# Fitting a nanobody to the Physalis mottle virus capsid protein

A lone phenylalanine is the only aromatic residue in this site on the capsid protein of Physalis mottle virus. Around it lies a surface built mostly of strands and loops, rich in threonine and alanine, with two glutamates and a lysine supplying charge.

Target sequence: MDSSEVVKVKQASIPAPGSILSQPNTEQSPAIVLPFQFEATTFGTAETAAQVSLQTADPITKLTAPYRHAQIVECKAILTPTDLAVSNPLTVYLAWVPANSPATPTQILRVYGGQSFVLGGAISAAKTIEVPLNLDSVNRMLKDSVTYTDTPKLLAYSRAPTNPSKIPTASIQISGRIRLSKPMLIAN

Starting nanobody: QLQLVESGGGLVQAGGSLRLSCTASGSTFEMGWFRQGPGKEREFVAVINVSFGNKYYVDSVKGRFTISRDNAKNTLYLQMNSLKSEDTAVYYCAARPPGYPNGYYWGKGTRVTVSS

Predicted structure:
């Protein structure tokens, strides 16, 4: 029914960087690069202290289920204030950390690469903020055979708002691309 | 239409404990509890993120209330310990489905009365 058509990579016509995809000449196992996006957390209703591991996200597990190998090609956190942030400013702290990091969301400013962002307020224009995952510093392999490996996680924090909102005033989406290869042999 | 059914409310003496339950009819991204006391607006109490397990509480209940979820039963719990008279309220279960940005679906509420 749905058959995954193997994308034959032509180096001159493919804009995405993909060292594995750029060497189709000898390999027998096809690979597909697919986008993913999911909602990670929201802010503004309470003190928020979030750890978000890629391997536990539903779209990641569903995309990788039919394949034995899965690798992150790119990934970023997208922090977006809502229109309610104009009247309800907040500070959000973010850090990407390796899976084995002992850091907690309250320790973000002590983590290399940790950042803070002030969102909203009467004068500030609402802007989407992107915080990329540095792939050079983390294990990119999400799945090897049937086992999900150590995956990076996003730490996110904001203090309790003075006037908690019933509706979030900011949110984080995680967006990226994942390379899938070596399909499972069981068809359904 | 996500449907939420609360239970577990009742009358309890100050210092006592009570556990609220809420069963959801479908998939959820966040589930939580709000409460509305006499003559007050509805206020946030606690929320749990279903996929990642992160939990958040209003300051007045930290250390006393514990939110948890049984994924197999699609059931949310609120364990309320060391209850105080100011905890008297109708407690509403709230849930937000995945990818639904427009706020919460609400249950009908369950009454909690804390007597001195």
């Amino acid at each position: 029914m749905d058959s995954s058509e193997v994308v034959k990579v032509k180096q001159a016509s493919i804009p995405a960087p993909g060292s594995i995809l750029s060497q189709p000449n000898t390999e027998q196992s096809p690979a597909i690069v697919l986008p993913f996006q999911f909602e990670a957390t929201t802010f503004g209703t309470a003190e928020t202290a979030a750890q978000v591991s890629l391997q536990t996200a539903d779209p990641i597990t569903k995309l990788t289920a039919p394949y034995r190998h899965a690798q992150i090609v790119e990934c970023k956190a997208i922090l977006t204030p809502t229109d309610l942030a104009v009247s309800n400013p907040l500070t959000v702290y973010l850090a990407w950390v390796p899976a084995n990091s002992p850091a907690t969301p309250t320790q973000i400013l002590r983590v290399y690469g940790g950042q803070s962002f002030v969102l909203g307020g009467a004068i500030s224009a609402a802007k989407t903020i992107e915080v990329p995952l540095n792939l050079d510093s983390v294990n990119r392999m999400l799945k090897d055979s049937v086992t999900y490996t150590d995956t990076p996680k996003l730490l996110a924090y904001s203090r309790a708002p003075t006037n908690p909102s019933k509706i979030p005033t900011a949110s984080i989406q995680i967006s990226g691309r994942i390379r899938l290869s070596k399909p499972m042999l069981i068809a359904n | 239409q996500l449907q939420l059914v609360e239970s577990g409310g009742g009358l309890v003496q100050a210092g006592g404990s009570l556990r609220l339950s809420c069963t959801a009819s479908g998939s959820t991204f966040e589930m939580g509890w709000f409460r509305q006391g006499p003559g007050k607006e509805r206020e946030f109490v606690a929320v749990i993120n279903v996929s990642f397990g992160n939990k958040y509480y209003v300051d007045s209940v930290k250390g006393r209330f514990t939110i948890s979820r049984d994924n197999a039963k699609n059931t949310l719990y609120l364990q309320m310990n060391s209850l105080k008279s100011e905890d008297t309220a109708v407690y509403y279960c709230a849930a937000r489905p995945p990818g639904y940005p427009n706020g919460y679906y609400w249950g009908k509420g369950t009454r909690v009365t804390v007597s001195s």

All structures and effects on binding here are a prediction model's guesses, presumably sensible but never measured. Residues are numbered sequentially along each chain, not by an antibody scheme.

At the start, the binder's Phe52, in CDR2, rests against the target's Phe38, Val52, Thr56 and Ala57. Binder Phe29 in CDR1 and Arg96 in CDR3 both meet target Glu39, while binder Asn54 and Tyr56 lie along the target stretch from Glu47 to Gln51. Every mutation is in the binder, and each mutant is built from and compared with the best design so far, called the reference.

## R96Q

What happens when a CDR3 arginine becomes a neutral glutamine?

Result: The mutant ranks worse. Binder Arg96 forms a salt bridge with target Glu39, and with glutamine the model finds no reliable binding position. Glutamine can donate hydrogen bonds, but it probably lacks the reach and charge that this pairing needs.

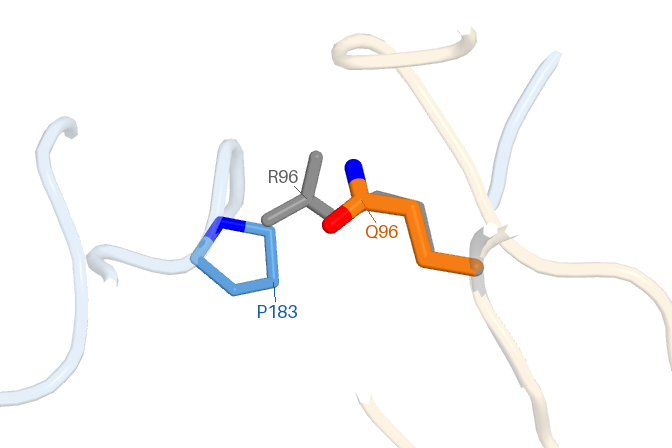
R96Q with the old binder overlaid on the new pose, showing the old side chain in gray, the new one in orange and target Pro183 in blue. Throughout, dashed lines are the polar contacts of just the one model drawn; a bond that most other predictions lack is treated as absent in the text.

## F29H and Y56T

Can histidine in CDR1 and threonine just past CDR2 replace two larger aromatic residues?

Result: This is a predicted loss. In the reference, binder Phe29 lies against target Glu39, and binder Tyr56 covers target Glu47, Thr48 and Ala49. The mutant cannot be placed with confidence, and either mutation could be responsible.

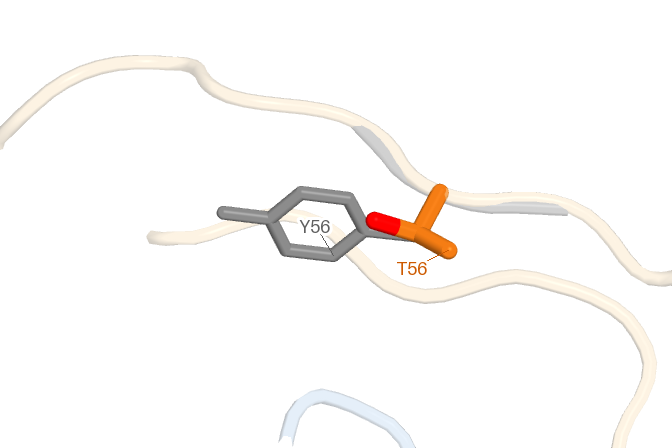
Y56T, with the old binder overlaid on the new pose and no target residue near enough to draw.

## Y56S and G99Y

What if position 56 gives up its tyrosine while CDR3 acquires one?

Result: The pair ranks better and becomes the reference. Binder Ser56 trades the ring's packing for a hydrogen bond to the backbone of target Glu47. Where binder Gly99 only grazes target Glu39, Tyr99 presses against it and forms a hydrogen bond through its own backbone. Either change could explain the gain.

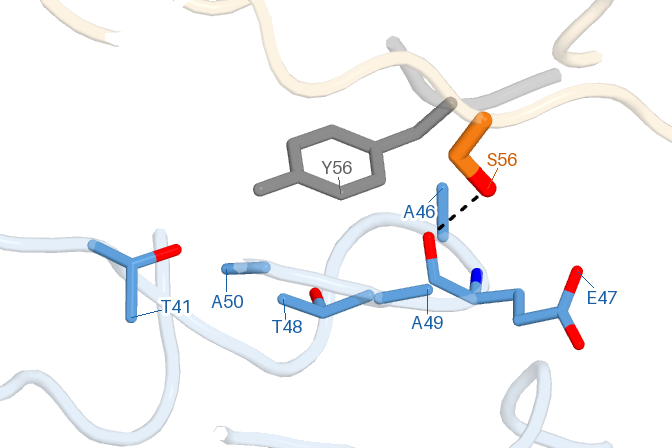
Y56S beside target Thr41 and the stretch from Ala46 to Ala50.

## T28V and Y99G

How does the design respond to a valine in CDR1 and the return of glycine at 99?

Result: It ranks about the same, and the reference stays. Neither threonine nor valine at binder position 28 keeps a lasting target contact. Binder Gly99 retains the backbone hydrogen bond to target Glu39, suggesting that the tyrosine ring is dispensable. Elsewhere, binder Phe34 and Phe44 pick up target Lys166 and Thr45 respectively, while binder Glu30 loses its hydrogen bond to target Thr42.

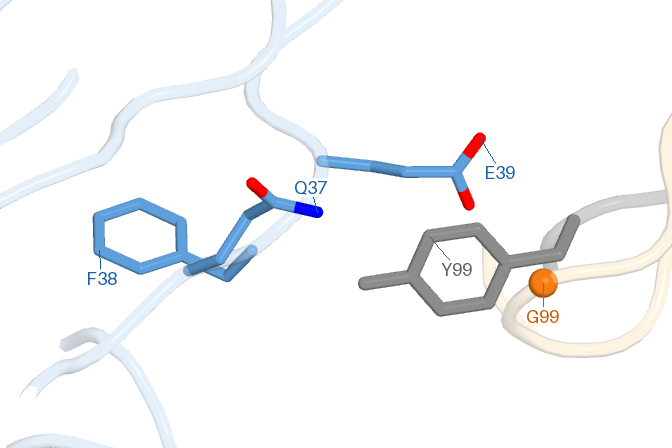
Y99G beside target Gln37, Phe38 and Glu39.

## N49Q, S56Y and Y99G

Suppose positions 56 and 99 both revert, and an asparagine at the start of CDR2 lengthens to glutamine?

Result: The mutant scores above the reference and replaces it. Binder Asn49 only brushes target Ala40, whereas Gln49 packs against target Thr41 and hydrogen-bonds to it. Binder Tyr56 again covers target Thr48 and Ala49, and the hydrogen bonds made by binder Ser56, Tyr99 and Glu30 disappear.

This design differs from the start by N49Q alone, which isolates that mutation's benefit. The extra methylene probably brings the amide within reach of the threonine.

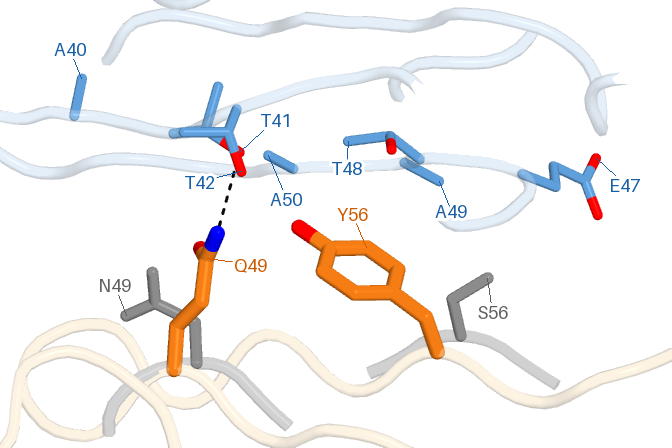
S56Y and N49Q with target residues including Thr41, Thr48 and Ala49.

## Y56Q and R96K

Can glutamine serve at 56 while lysine supplies the positive charge at 96?

Result: The predicted effect is strongly negative. No convincing complex remains to preserve binder Tyr56's packing on target Thr48 and Ala49, or the salt bridge to target Glu39. Lysine lacks arginine's broad hydrogen-bonding group, but its effect cannot be separated from the loss of the ring.

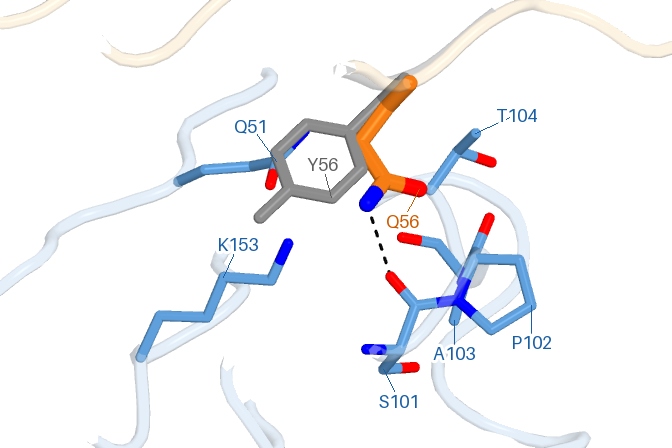
Y56Q, with the old binder overlaid on the new pose near target Gln51, Ser101 to Thr104, and Lys153.

## N54V

What follows when a CDR2 asparagine becomes valine, similar in size but nonpolar?

Result: The mutant is far less likely to bind, by the model. Binder Asn54 sits against target Ala50 and hydrogen-bonds to the backbone of target Gln51. Valine's side chain cannot make that bond, which may be why the binder's placement becomes uncertain.

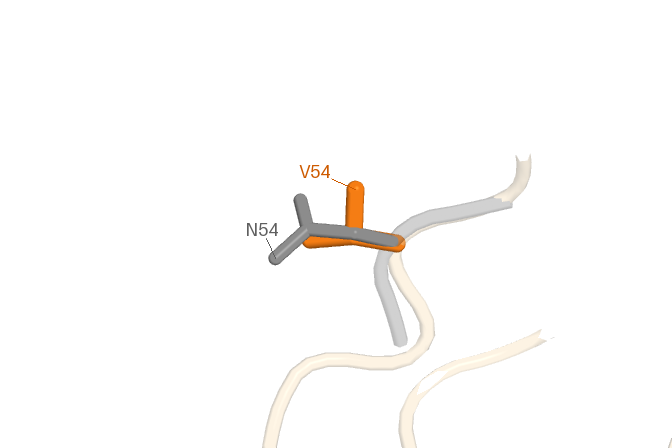
N54V, with the old binder overlaid on the new pose and no target residue within drawing range.

## F29K, F52Y and R96Q

What about one mutation in each CDR, adding a charge, adding a hydroxyl and removing a charge?

Result: The combination ranks far worse. In the reference, binder Phe29 and Arg96 share target Glu39, while binder Phe52 occupies a largely nonpolar patch around target Phe38. The mutant has no dependable pose. R96Q is already unfavorable alone, but the other mutations may contribute.

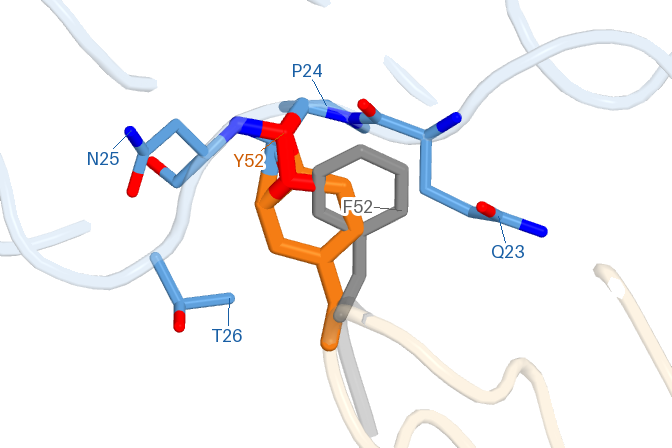
F52Y, with the old binder overlaid on the new pose near target Gln23 to Thr26.

## S51G, R96Q and G103S

Does glutamine at 96 behave differently when CDR2 gains a glycine and CDR3 loses one?

Result: The model predicts a large loss. Binder Ser51 only skims target Thr56, as binder Gly103 does target Lys166 and Ile167. The missing salt bridge to target Glu39 is therefore a natural suspect for the uncertain docking, although the glycine changes could also alter loop shape.

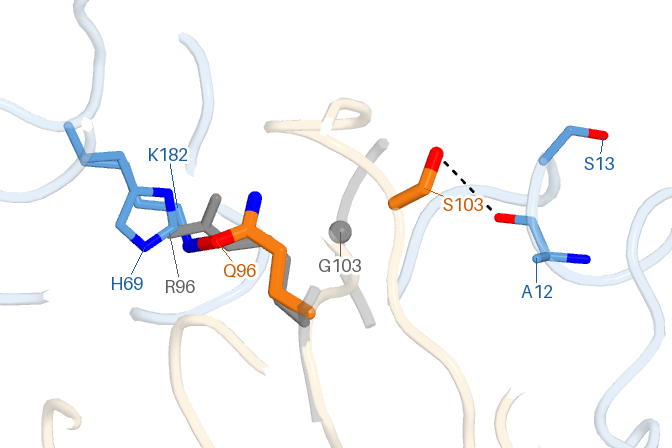
R96Q and G103S, with the old binder overlaid on the new pose near target Ala12, Ser13, His69 and Lys182.

## S51N and N102S

What if a CDR2 serine and a CDR3 asparagine trade identities?

Result: The mutant scores below the reference. Both positions stay peripheral, with binder Asn51 brushing target Thr56 and Asp58, and binder Ser102 brushing target Pro168 instead of Ile167. Binder Pro101 gains packing on target Ser171, but binder Phe52 loses target Thr56. These small shifts do not clearly explain the decline.

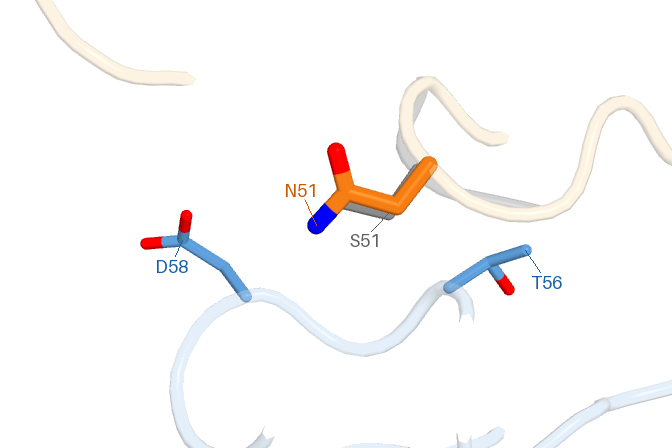
S51N beside target Thr56 and Asp58.

## F52Y, R96Y and G103A

How do two new tyrosines and an alanine fare together?

Result: They rank far worse, and the model cannot settle on a pose. Binder Tyr96 has no positive charge for target Glu39, binder Tyr52 brings a hydroxyl to the position that meets target Phe38 and Val52, and binder Ala103 restricts CDR3. Any of these might matter.

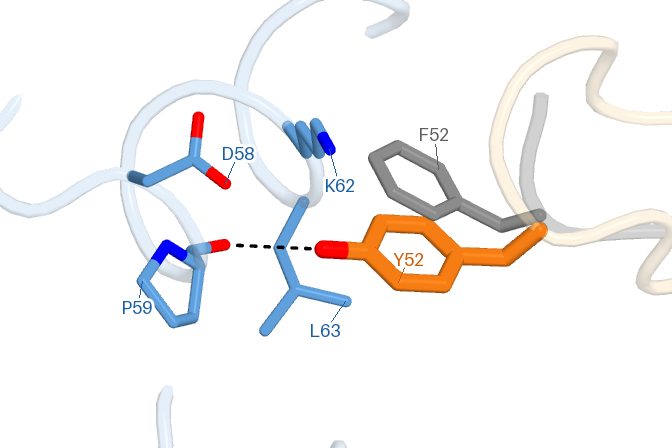
F52Y, with the old binder overlaid on the new pose near target Asp58, Pro59, Lys62 and Leu63.

## F29H

Taken alone, can histidine stand in for the CDR1 phenylalanine?

Result: This is a large predicted loss. Binder Phe29 covers target Glu39 and Ala40, while His29 keeps only Glu39. Binder Arg42 and Phe44 also lose their packing on target Lys166 and Thr45. New hydrogen bonds from binder Glu30 and Gln49 do not compensate, suggesting that the larger, less polar ring helps seat the whole nanobody.

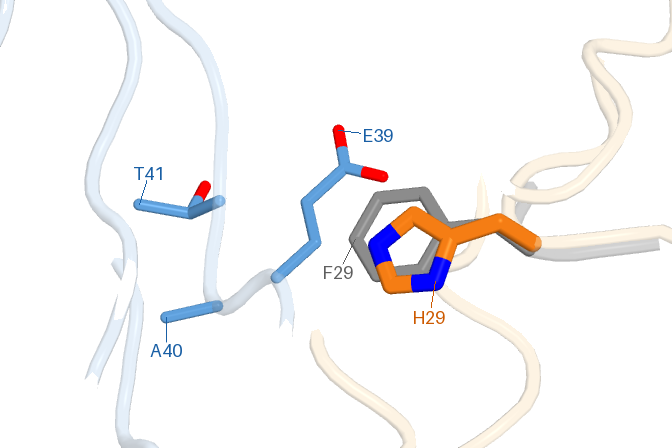
F29H beside target Glu39, Ala40 and Thr41.

## E30H and S51R

What happens when histidine replaces a CDR1 glutamate and arginine enters CDR2?

Result: By the model, binding is much less likely. Binder Glu30 and Ser51 make only glancing contact with target Thr42 and Thr56, yet the mutant yields no trustworthy arrangement. Crowding or the shift in charge could be the cause, but the contacts do not say.

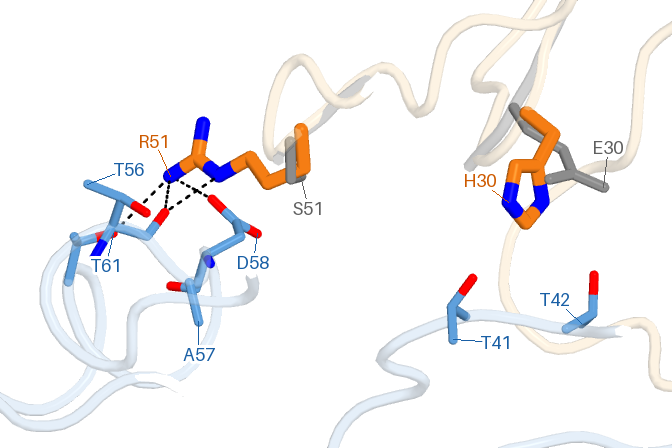
S51R and E30H with target residues including Thr42, Thr56 and Asp58.

## E30Q

What if that glutamate keeps its shape and loses only its charge?

Result: The predicted effect is negative. Binder Gln30 turns a faint contact with target Thr42 into a hydrogen bond, and binder Phe34 and Asn54 add packing, while binder Phe52 slips off target Thr56. The cause is unclear, but an added hydrogen bond evidently does not guarantee a better design.

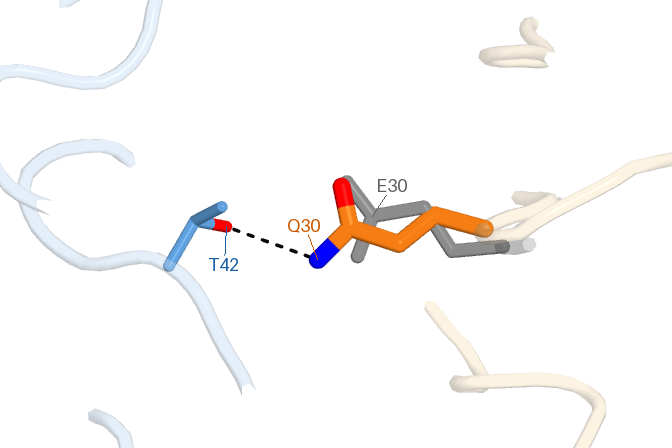
E30Q beside target Thr42.

## F29G, N54L and R96Y

How does the binder respond to glycine in CDR1, leucine in CDR2 and tyrosine in CDR3?

Result: It scores far below the reference and docks differently. Binder Gly29 and Leu54 hold no lasting contacts, while binder Tyr96 packs against target Pro89 and Val118 and hydrogen-bonds to target Thr91. Removing the side chains that engage target Glu39, Ala40, Ala50 and Gln51 probably leaves too little to hold the original pose.

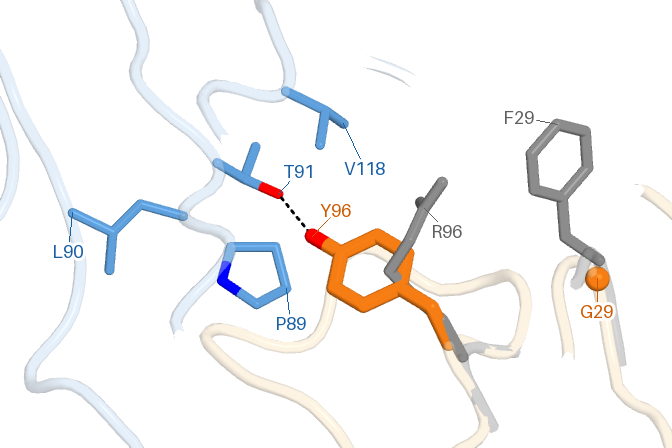
R96Y and F29G, with the old binder overlaid on the new pose near target Pro89, Leu90, Thr91 and Val118.

## G99H

What does a histidine do in place of this CDR3 glycine?

Result: The mutant ranks worse. Binder Gly99 hardly reaches target Glu39, whereas His99 lies against target Gln37 and Phe38. Binder Asn102 and Tyr104 gain packing too, but binder Phe44 loses target Thr45. The added contacts leave the loss unexplained, and bulk alone seems an unlikely cause, since tyrosine is tolerated here in an earlier reference.

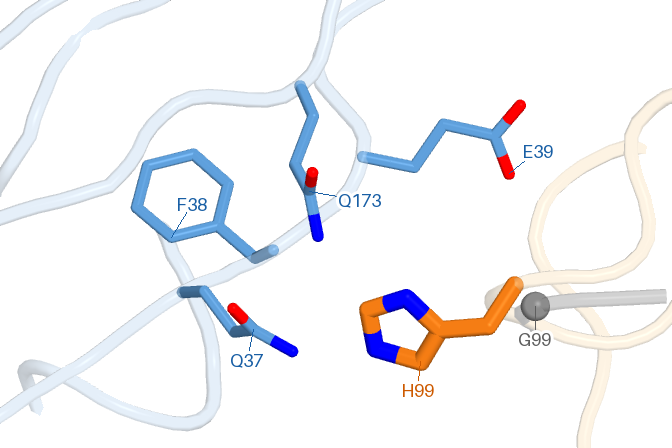
G99H beside target Gln37, Phe38, Glu39 and Gln173.

## F29S, N102Y and Y104D

Suppose CDR1 gives up its ring, while CDR3 gains one tyrosine and trades another for aspartate?

Result: A large predicted loss follows, with no well-defined complex. Serine cannot reproduce binder Phe29's cover of target Glu39 and Ala40, which fits the F29H outcome. Binder Asn102 and Tyr104 touch the target only lightly, near its Ile167 and Lys166, but their replacements may share the blame.

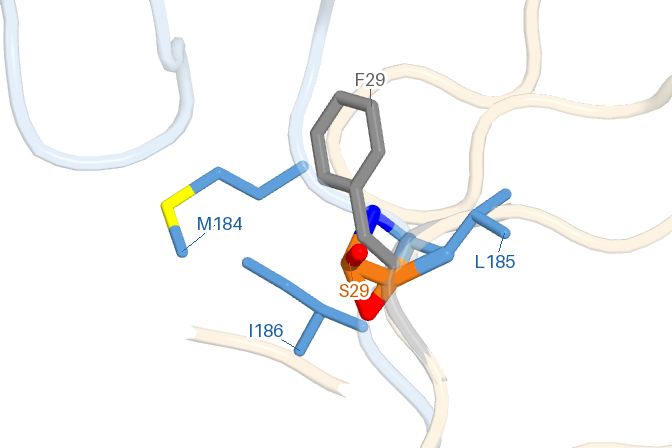
F29S, with the old binder overlaid on the new pose near target Met184, Leu185 and Ile186.

## F52W

How does a larger aromatic side chain suit CDR2?

Result: Tryptophan ranks far worse. Binder Phe52 fits among target Phe38, Ala40, Val52, Thr56 and Ala57, and with Trp52 the model loses confidence in the placement. The patch probably accommodates a single ring better than a fused pair.

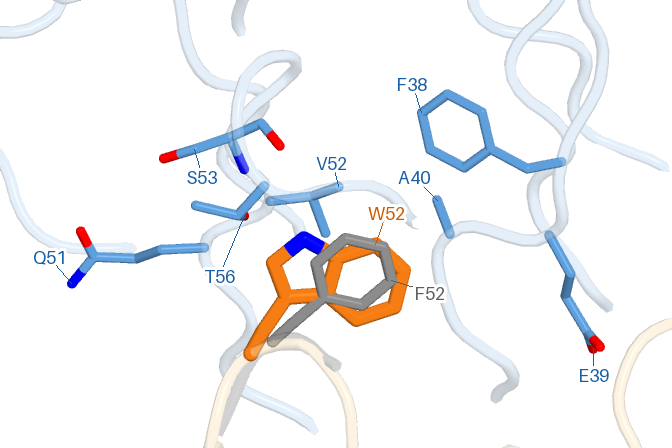
F52W with target residues including Phe38, Ala40, Val52 and Thr56.

## P101M

What happens when a rigid CDR3 proline becomes a flexible methionine?

Result: This is a predicted gain, and the mutant becomes the reference. Binder Pro101 only grazes target Ile167, whereas Met101 packs against both target Thr42 and Pro168. Binder Arg96 also adds a hydrogen bond to target Thr42. The long nonpolar side chain seems to span a gap between a strand and a loop, and releasing proline's constraint may help CDR3 settle.

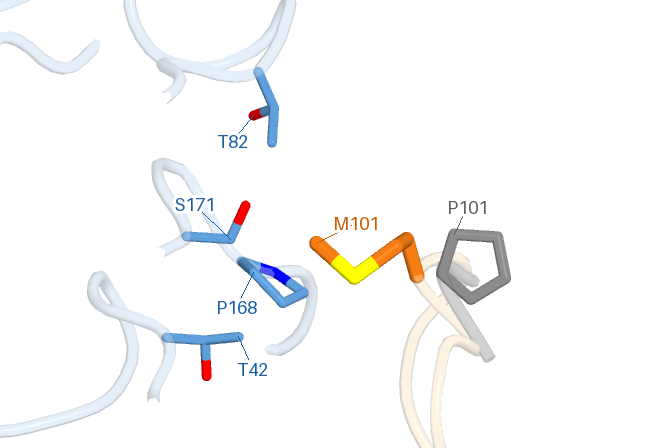
P101M beside target Thr42, Thr82, Pro168 and Ser171.

## The resulting design

The best design carries N49Q and P101M: QLQLVESGGGLVQAGGSLRLSCTASGSTFEMGWFRQGPGKEREFVAVIQVSFGNKYYVDSVKGRFTISRDNAKNTLYLQMNSLKSEDTAVYYCAARPPGYMNGYYWGKGTRVTVSS

It ranks far better than the start, although its predicted interface is only moderately confident.

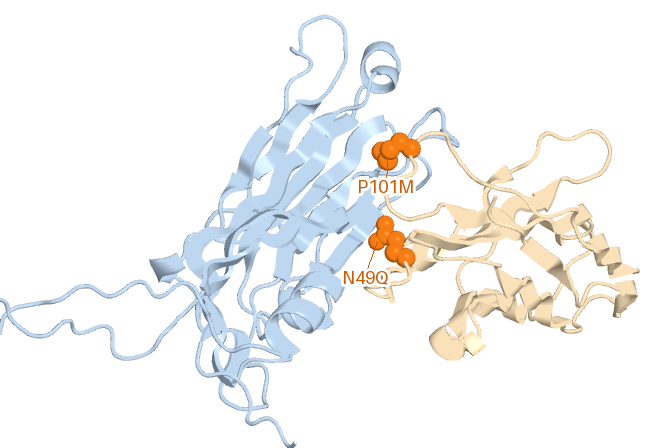
The whole final complex, with the target in pale blue, the binder in pale orange and the side chains that differ from the start as orange spheres.

## What this target wants from a binder

The predictions favor a binder that surrounds target Glu39, with arginine at 96 for the salt bridge and phenylalanine at 29 for packing. They favor another phenylalanine at binder position 52, against the nonpolar patch at target Phe38, and asparagine at 54 to bond with the backbone of target Gln51.

Both retained gains appear to come from reach: binder Gln49 extends to target Thr41, and binder Met101 to target Thr42 and Pro168. Around them, binder Phe34, Phe44, Tyr56, Tyr104 and Trp106 provide aromatic packing, and binder Lys62 pairs with target Glu47. Binder positions 56 and 99 allow some variation, depending on the accompanying mutations.

The predictions argue against neutralizing binder Arg96, making Phe29 smaller or more polar, enlarging Phe52, or removing the amide of Asn54. They also give little reason to collect contacts for their own sake, since E30Q and G99H both add some and still rank worse.